# Side-chain swaps in a nanobody against fowl adenovirus ORF26

The target is ORF26 from Fowl aviadenovirus A: MLPPIGCDRLPEFDVVCPRDWIGFQSKCYYFSESESNWSEAEKFCRQQEAELAVPRSEEEKEFLLRQCGTGTNWLGVTRKSKDGADWVDASYDDYVPWYEIRGGGDCVYLNGDRVTSAYCDTQKLFVCSCQDSYSYWLENK

The starting nanobody, numbered sequentially along its chain: QVQLQESGGGLVQPGGSLRLSCAASGSISGFYRVGWYRQPPGKQREWVATIFSDGSITYADSVKGRFAISRDNAKNTVYLQMNDLKPEDTAVYYCNADDEDGESWGQGTQVTVSS

Co-folded model of the target and the binder:
């Protein structure tokens, strides 16, 4: 039997994010407790069926910076080419930041109240993100 | 902009000890973290140890129990005490720091462990 279609009956959701993940708007975020290089962080997030977080709005960027605190956390943004000013997101699509990314490195991280770049082989904390389960259900009903 | 300068490298026999220093041009109390990295000959740079602003410390497995990181805020310096040195510890050692202005690297200091 197919579930009902329409607004008069919506499913009940007790929990929309995995345990130890933090919800914000329609996404869930994991803030790591161990450091790694960028590639290992990317792999970890993909193994969780998530990706390194990519800020898509000022509100999301401010949320991430607040949660990061004085930590340094990898994001899913990398320099498109070694001498270029262009960036790509976690899916390797063009990413045009509305904010300044400081530094000359190829891998981007949250750094206090700023977004910075560093050599990708350095050790940093990291943030994964994925869609929450309610938003996923809405998109697929 | 904070600048970092390593010192204390040199030639030492296996089993010996060295203490590396990483001196900062400004206050280190504002650093979120300070780390030591090393680049062995012909190999990629690898992480060694980190000290965080809250004083917590982490080490790579290959150096646990032999190396100790510490800092002296009054001298604006971070140290790496290296004991029981082995030939595989031969590398250029770099310090790296993150603060609100971004990432800073030192120029490196050579450590050679050889009989």
């Amino acid at each position: 039997m197919l579930p009902p279609i329409g607004c008069d009956r919506l499913p009940e959701f007790d929990v929309v994010c995995p345990r130890d993940w933090i919800g914000f708007q329609s996404k869930c975020y994991y803030f790591s407790e161990s450091e790694s290089n960028w590639s290992e962080a990317e792999k970890f997030c993909r193994q969780q069926e998530a990706e390194l977080a990519v800020p898509r709005s000022e509100e999301e960027k401010e949320f991430l910076l607040r949660q990061c605190g004085t930590g340094t956390n990898w994001l899913g943004v990398t320099r498109k080419s070694k001498d270029g000013a262009d960036w790509v997101d976690a899916s390797y699509d063009d990413y045009v930041p509305w904010y300044e990314i400081r530094g000359g490195g190829d891998c981007v991280y949250l750094n206090g109240d700023r977004v910075t770049s560093a050599y990708c082989d350095t050790q940093k904390l990291f943030v994964c993100s994925c869609q929450d389960s309610y938003s996923y259900w809405l998109e697929n009903k | 902009q904070v600048q970092l300068q390593e010192s204390g490298g040199g030639l030492v026999q296996p089993g010996g000890s060295l203490r590396l220093s990483c001196a900062a041009s400004g206050s280190i109390s504002g650093f979120y973290r300070v780390g030591w990295y090393r680049q062995p000959p012909g190999k990629q740079r690898e992480w060694v140890a980190t000290i965080f602003s809250d004083g917590s410390i982490t080490y790579a497995d290959s150096v646990k129990g032999r190396f100790a990181i510490s800092r002296d805020n009054a001298k604006n310096t971070v140290y790496l005490q290296m004991n029981d040195l082995k030939p595989e510890d031969t590398a250029v050692y770099y310090c790296n720091a993150d603060d609100e202005d971004g990432e800073s690297w030192g120029q490196g200091t050579q450590v050679t462990v050889s009989s």

Nothing here has been measured in a laboratory, and all structures and effects on binding are a model's predictions.

## Around the CDR loops

What does T50R do in the binder's CDR2? It is predicted to weaken binding greatly. T50 only grazes the target's E35, and with arginine there the nanobody has no reliable placement. The charge would suit E35, so the trouble may be a lack of room.

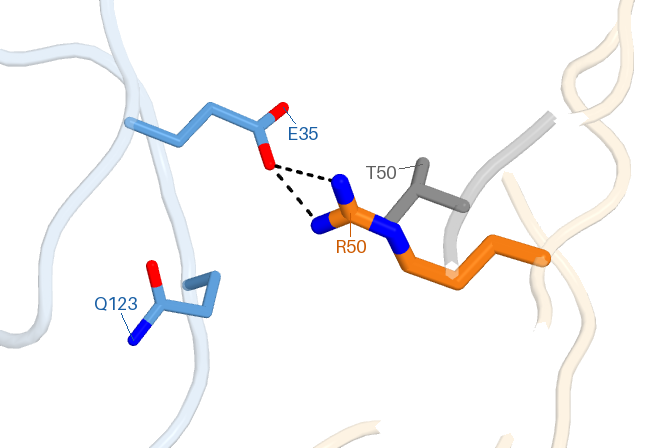
T50R near target E35 and Q123, with the old side chain gray, the new one orange and target residues blue. Dashes in these pictures mark polar contacts in a single prediction; a bond that most other predictions lack is treated as absent in the text.

How does D98T/E100D fare in CDR3? The pair is predicted to be strongly deleterious. The binder's D98 rests against target T72 and Y109, hydrogen-bonds to Y109 and forms a salt bridge with K124. The binder's E100 makes a backbone hydrogen bond to target R114. The mutant has no dependable pose, plausibly because threonine lacks the charge, though either swap could contribute.

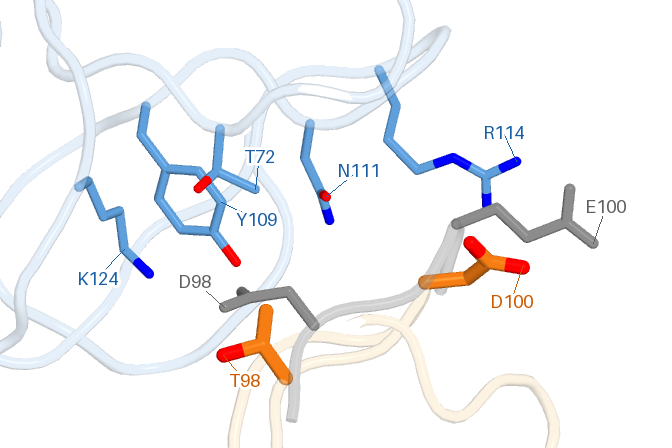
D98T/E100D with target T72, Y109, N111, R114 and K124.

What about Y32I/D98Y, spanning CDR1 and CDR3? It is predicted to destabilize the complex severely. Isoleucine replaces a ring lying against target T70, N111 and G112, while tyrosine replaces the acid paired with target K124. No clear binding pose emerges, and the two effects cannot be separated.

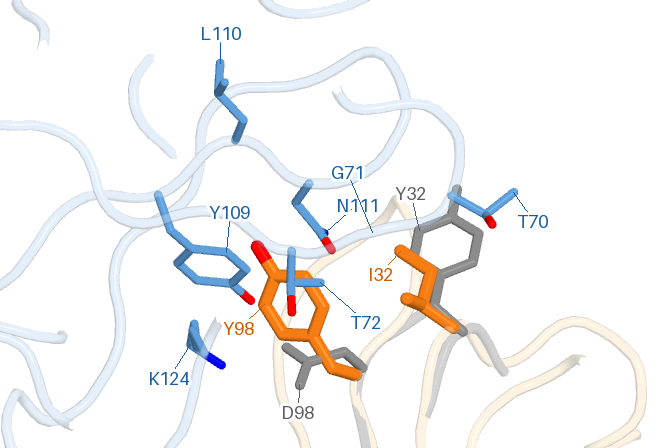
Y32I/D98Y laid onto the baseline pose, with target T70, T72, Y109, N111 and K124.

And F31I/D98E, in the same loops? This mutant is predicted to strengthen binding and becomes the baseline, the design on which further swaps are made. Position 31 has no lasting target contact before or after. The longer E98 keeps the salt bridge to target K124 but gives up T72 and Y109.

Elsewhere, binder R45 settles against target D121, binder Y32 leaves target T70 and G112, and binder F52 leaves target E35. These contacts do not explain the gain, and neither swap can take sole credit.

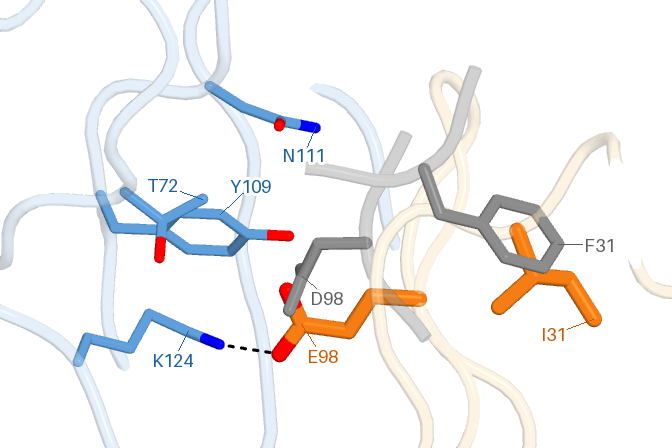
F31I/D98E with target T72, Y109, N111 and K124.

## The binder's charges in CDR1 and CDR3

What follows from R33Q in CDR1? It is predicted to weaken binding sharply. In the baseline, R33 forms a salt bridge with target E35 and hydrogen-bonds to target T72 and the Q123 backbone. Glutamine can still donate hydrogen bonds, yet the mutant cannot be placed reliably, which suggests that the positive charge matters.

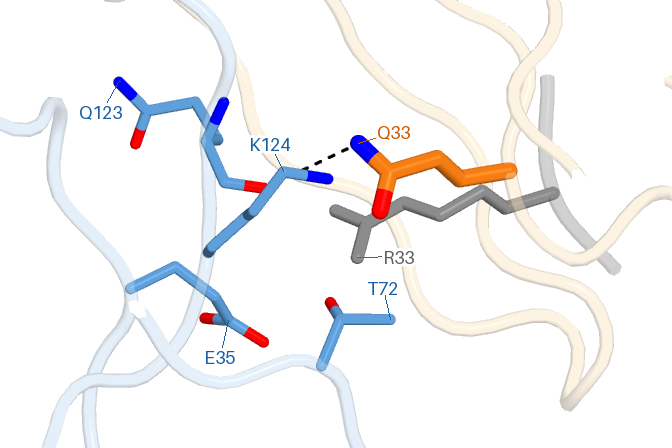
R33Q with target E35, T72, Q123 and K124.

How does CDR3 respond to E98W/E103W? The swaps are predicted to be highly deleterious. E98 pairs with target K124, while E103 lies against target A118 and hydrogen-bonds to the Y119 backbone. With tryptophans in their place the pose is uncertain, perhaps through both lost charge and added bulk.

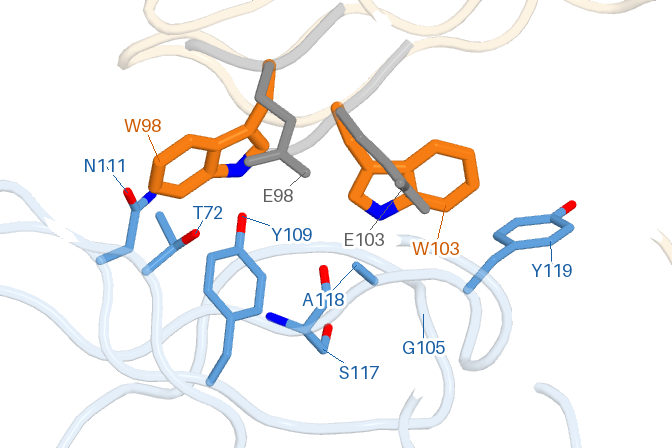
E98W/E103W laid onto the baseline pose, with target T72, Y109, N111, A118 and Y119.

What does E98V do alone? It is predicted to destabilize the complex greatly. Short, nonpolar valine cannot form the salt bridge to target K124, and no trustworthy pose remains. As a lone swap, it points more directly to a need for the acid.

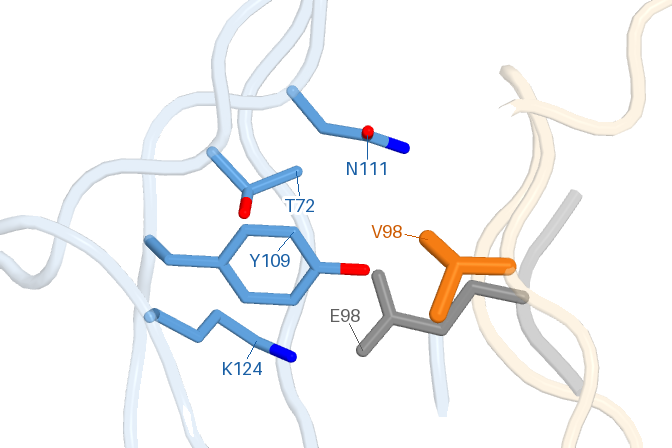
E98V with target T72, Y109, N111 and K124.

What happens with R33K? It is predicted to be beneficial and joins the baseline. Lysine keeps the salt bridge to target E35 and the hydrogen bond to the Q123 backbone, but drops the bond to T72. Binder E98 now meets target T72 and hydrogen-bonds to Y109, and binder F52 returns to target E35. The slimmer cation may leave its neighbours more room to settle.

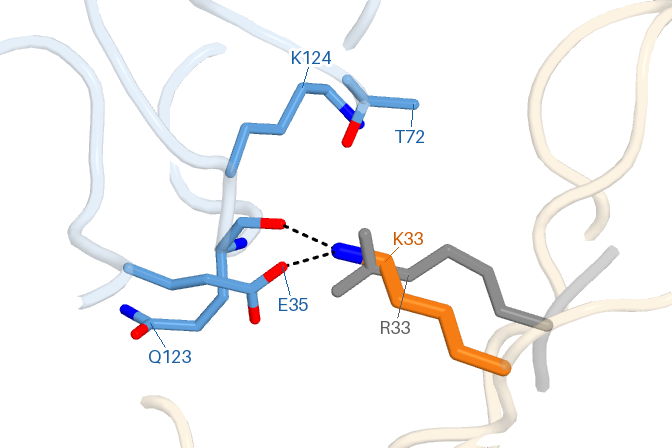
R33K with target E35, T72, Q123 and K124.

## Along CDR3 and across to CDR2

What comes of D99N/G102W in CDR3? The pair is predicted to weaken binding substantially. N99 loses the backbone hydrogen bond that D99 makes to target N111. G102 skims target Y109, N111 and T116, whereas tryptophan brushes only N111.

Binder E98 also loses target Y109, and binder D101 loses a salt bridge to target R114. New contacts, including a hydrogen bond from E98 to target T72, apparently do not make up for what looks like a shifted loop.

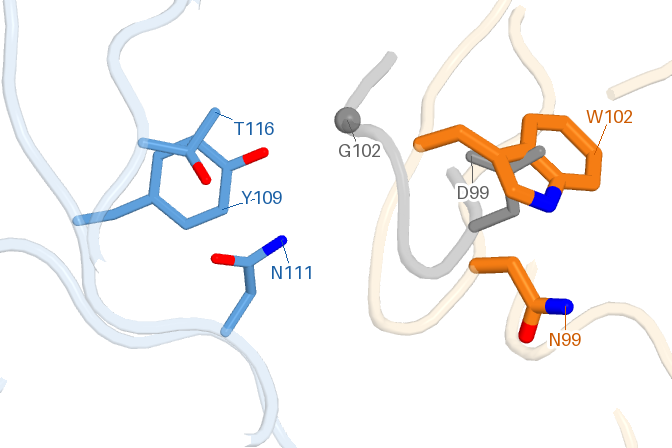
D99N/G102W with target Y109, N111 and T116.

Does E98L change the prediction? It is predicted to be strongly deleterious. Leucine still leans on target T72 but loses the contact and hydrogen bond with Y109 and the salt bridge with K124. Binder D99 and E103 also lose their respective contacts with target N111 and A118, so the glutamate may steady the whole loop.

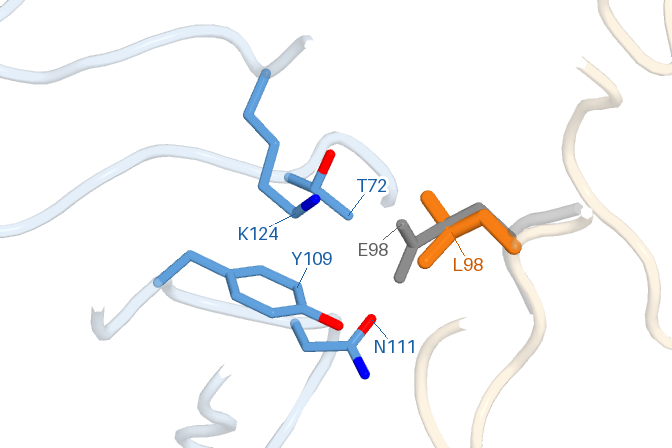
E98L with target T72, Y109, N111 and K124.

How about F52Y/E98I, in CDR2 and CDR3? Together they are predicted to destabilize the complex considerably. Y52 hydrogen-bonds to target E35, which F52 simply rests against, and binder R45 gains contact with target Y119. I98, however, hardly reaches target T72 and K124. Losing the glutamate's bonds probably outweighs those additions.

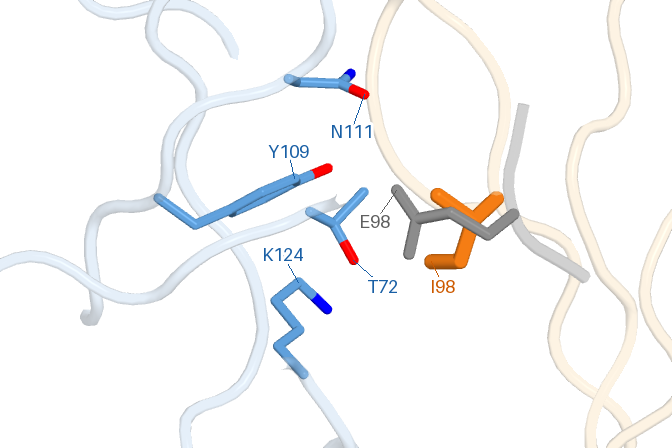
The E98I swap with target T72, Y109, N111 and K124.

What does N96V do at the base of CDR3? It is predicted to stabilize the complex and is carried into the baseline. N96 grazes target T122, while valine makes no persistent target contact. Binder E103 trades its hydrogen bond to the target's Y119 backbone for contact with T122. The benefit may be indirect, with strand-favoring valine supporting the loop's base.

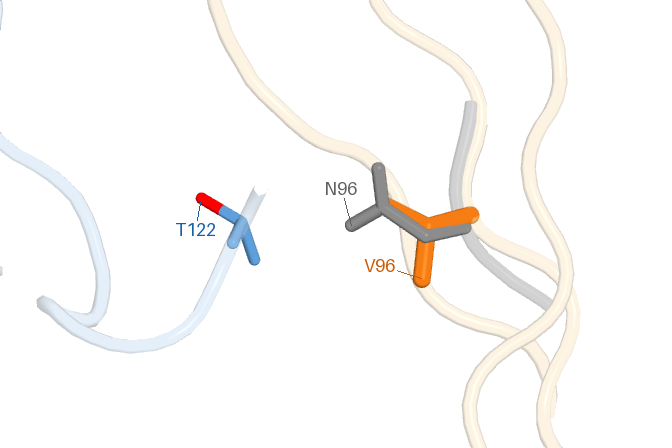
N96V with target T122.

And G102R, further along the loop? This swap is predicted to weaken binding greatly. Glycine sits lightly against target Y109, N111 and T116, and arginine finds no stable partner. The contacts explain little, but this result and the earlier mutant containing G102W are both consistent with a need for glycine's small size or flexibility.

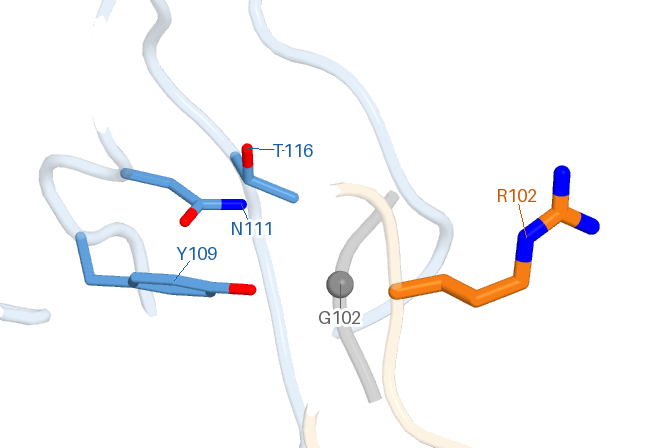
G102R with target Y109, N111 and T116.

## CDR1 and the acidic side chains of CDR3

What is the effect of E98I/E103L? It is predicted to be severely deleterious. In this baseline both glutamates form salt bridges with target K124, and E103 also touches target A118 and hydrogen-bonds to T122. Hydrocarbon side chains can supply neither charge nor hydrogen bonds, and the mutant's pose is unresolved.

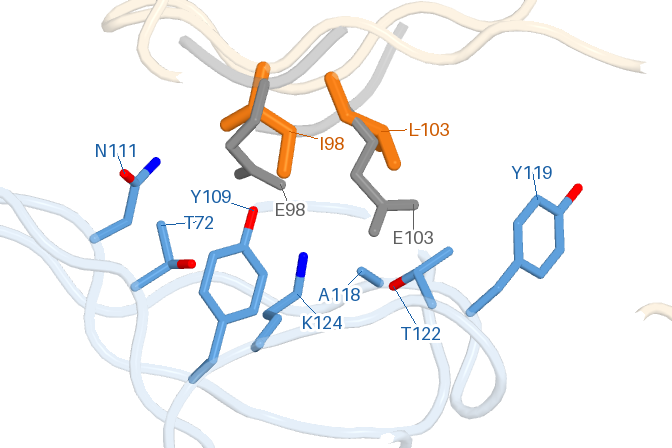
E98I/E103L laid onto the baseline pose, with target T72, Y109, A118, T122 and K124.

How does K33L fare in CDR1? It is predicted to destabilize the complex sharply. Leucine cannot reproduce lysine's salt bridge to target E35 or its hydrogen bond to the Q123 backbone, and no convincing pose appears. As with glutamine, the missing charge is the likely cause.

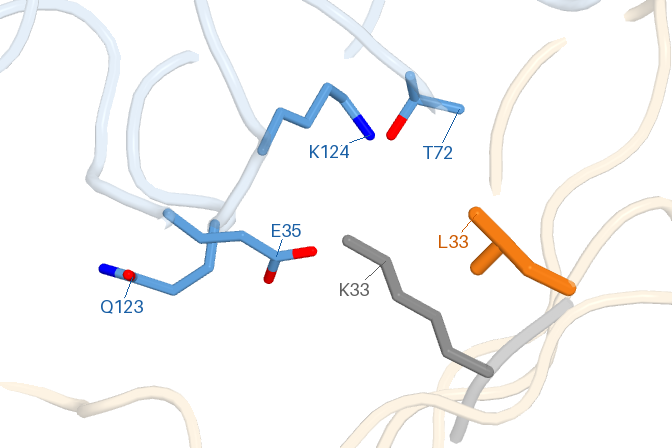
K33L with target E35, T72, Q123 and K124.

What do the aromatic swaps Y32W/E98Y bring? They are predicted to weaken binding by a wide margin. Y32 now only skirts target T70, G71 and T72, whereas E98 bonds to target Y109 and K124. The mutant cannot be positioned with confidence. Other results make E98Y the likelier cause, but Y32W is not tested alone.

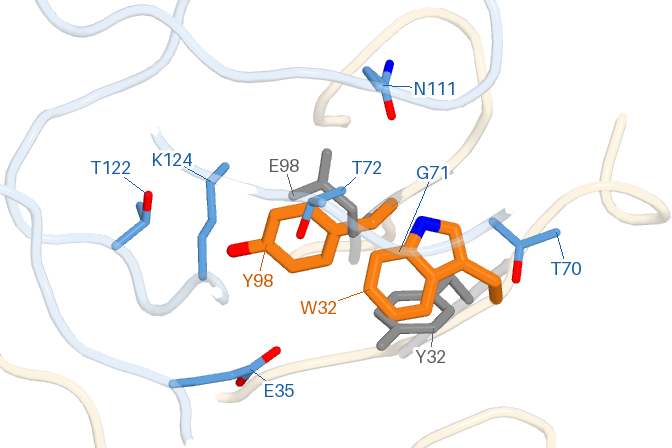
Y32W/E98Y with target residues including T70, G71, T72 and K124.

What does E103Y do by itself? It is predicted to be highly deleterious. Tyrosine keeps none of the glutamate's contacts with target A118, T122 and K124. Binder Y37 also stops resting against target Q123, and binder D99 loses its backbone bond to target N111. This acid, too, seems to support the interface around it.

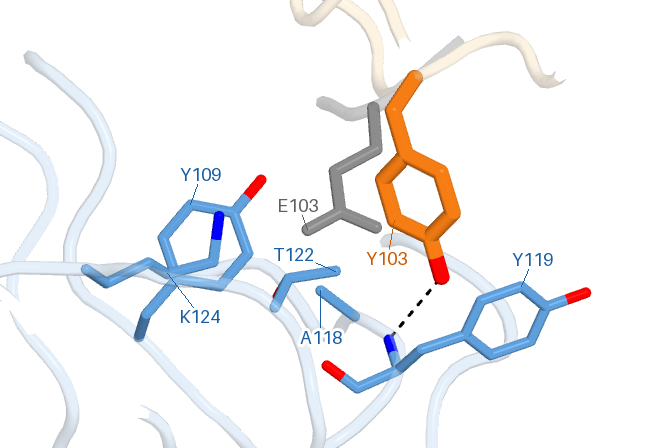
E103Y with target Y109, A118, Y119, T122 and K124.

How do the polar swaps D99N/E103T compare with the baseline? They are predicted to destabilize the complex substantially. N99 retains the backbone hydrogen bond to target N111. T103 hydrogen-bonds to target Y109 but gives up A118, T122 and the K124 salt bridge. That trade probably costs more, although removing D99's charge may also matter.

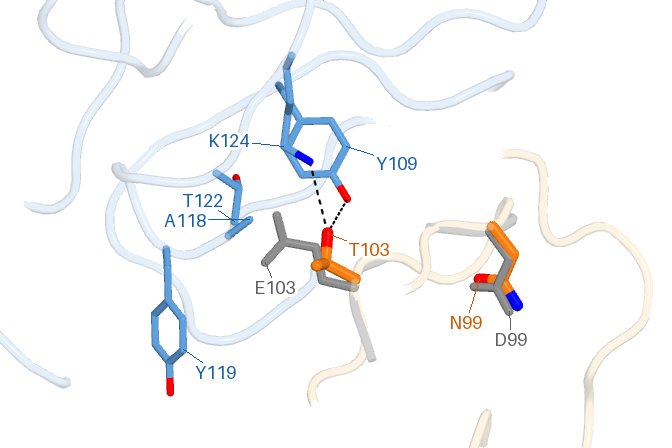
D99N/E103T with target Y109, A118, Y119, T122 and K124.

## The interface as a whole

The best design carries F31I/R33K/N96V/D98E, which together are predicted to strengthen binding greatly over the start: QVQLQESGGGLVQPGGSLRLSCAASGSISGIYKVGWYRQPPGKQREWVATIFSDGSITYADSVKGRFAISRDNAKNTVYLQMNDLKPEDTAVYYCVAEDEDGESWGQGTQVTVSS

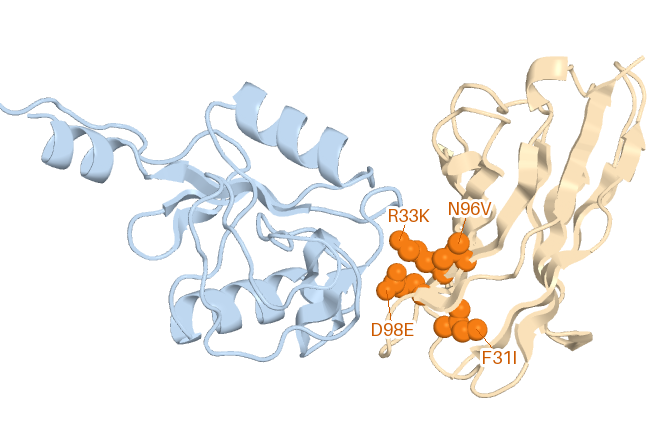
The final complex, with the target pale blue, the binder pale orange and the changed side chains as orange spheres.

The predictions favor a binder that matches the target's charges. Binder position 33 needs a cation facing target E35, with lysine preferred to arginine. Positions 98 and 103 do best with glutamates, which share target K124 and hydrogen-bond to target Y109 and T122, respectively. Valine is favored at 96 and glycine at 102, while I31 arrives with E98 and has no demonstrated role of its own.

Around these positions, binder D99 and E100 make backbone hydrogen bonds along target N111 and R114, and binder F52 rests against target E35. The modelled framework also takes part, though it is never varied: Y37, W47 and W105 cover target Y119, T122 and Q123, and R45 pairs with target D121.

The predictions argue against uncharged residues at binder positions 33, 98 and 103, whether aromatic, aliphatic or polar, and against a long side chain such as arginine at 50 or 102.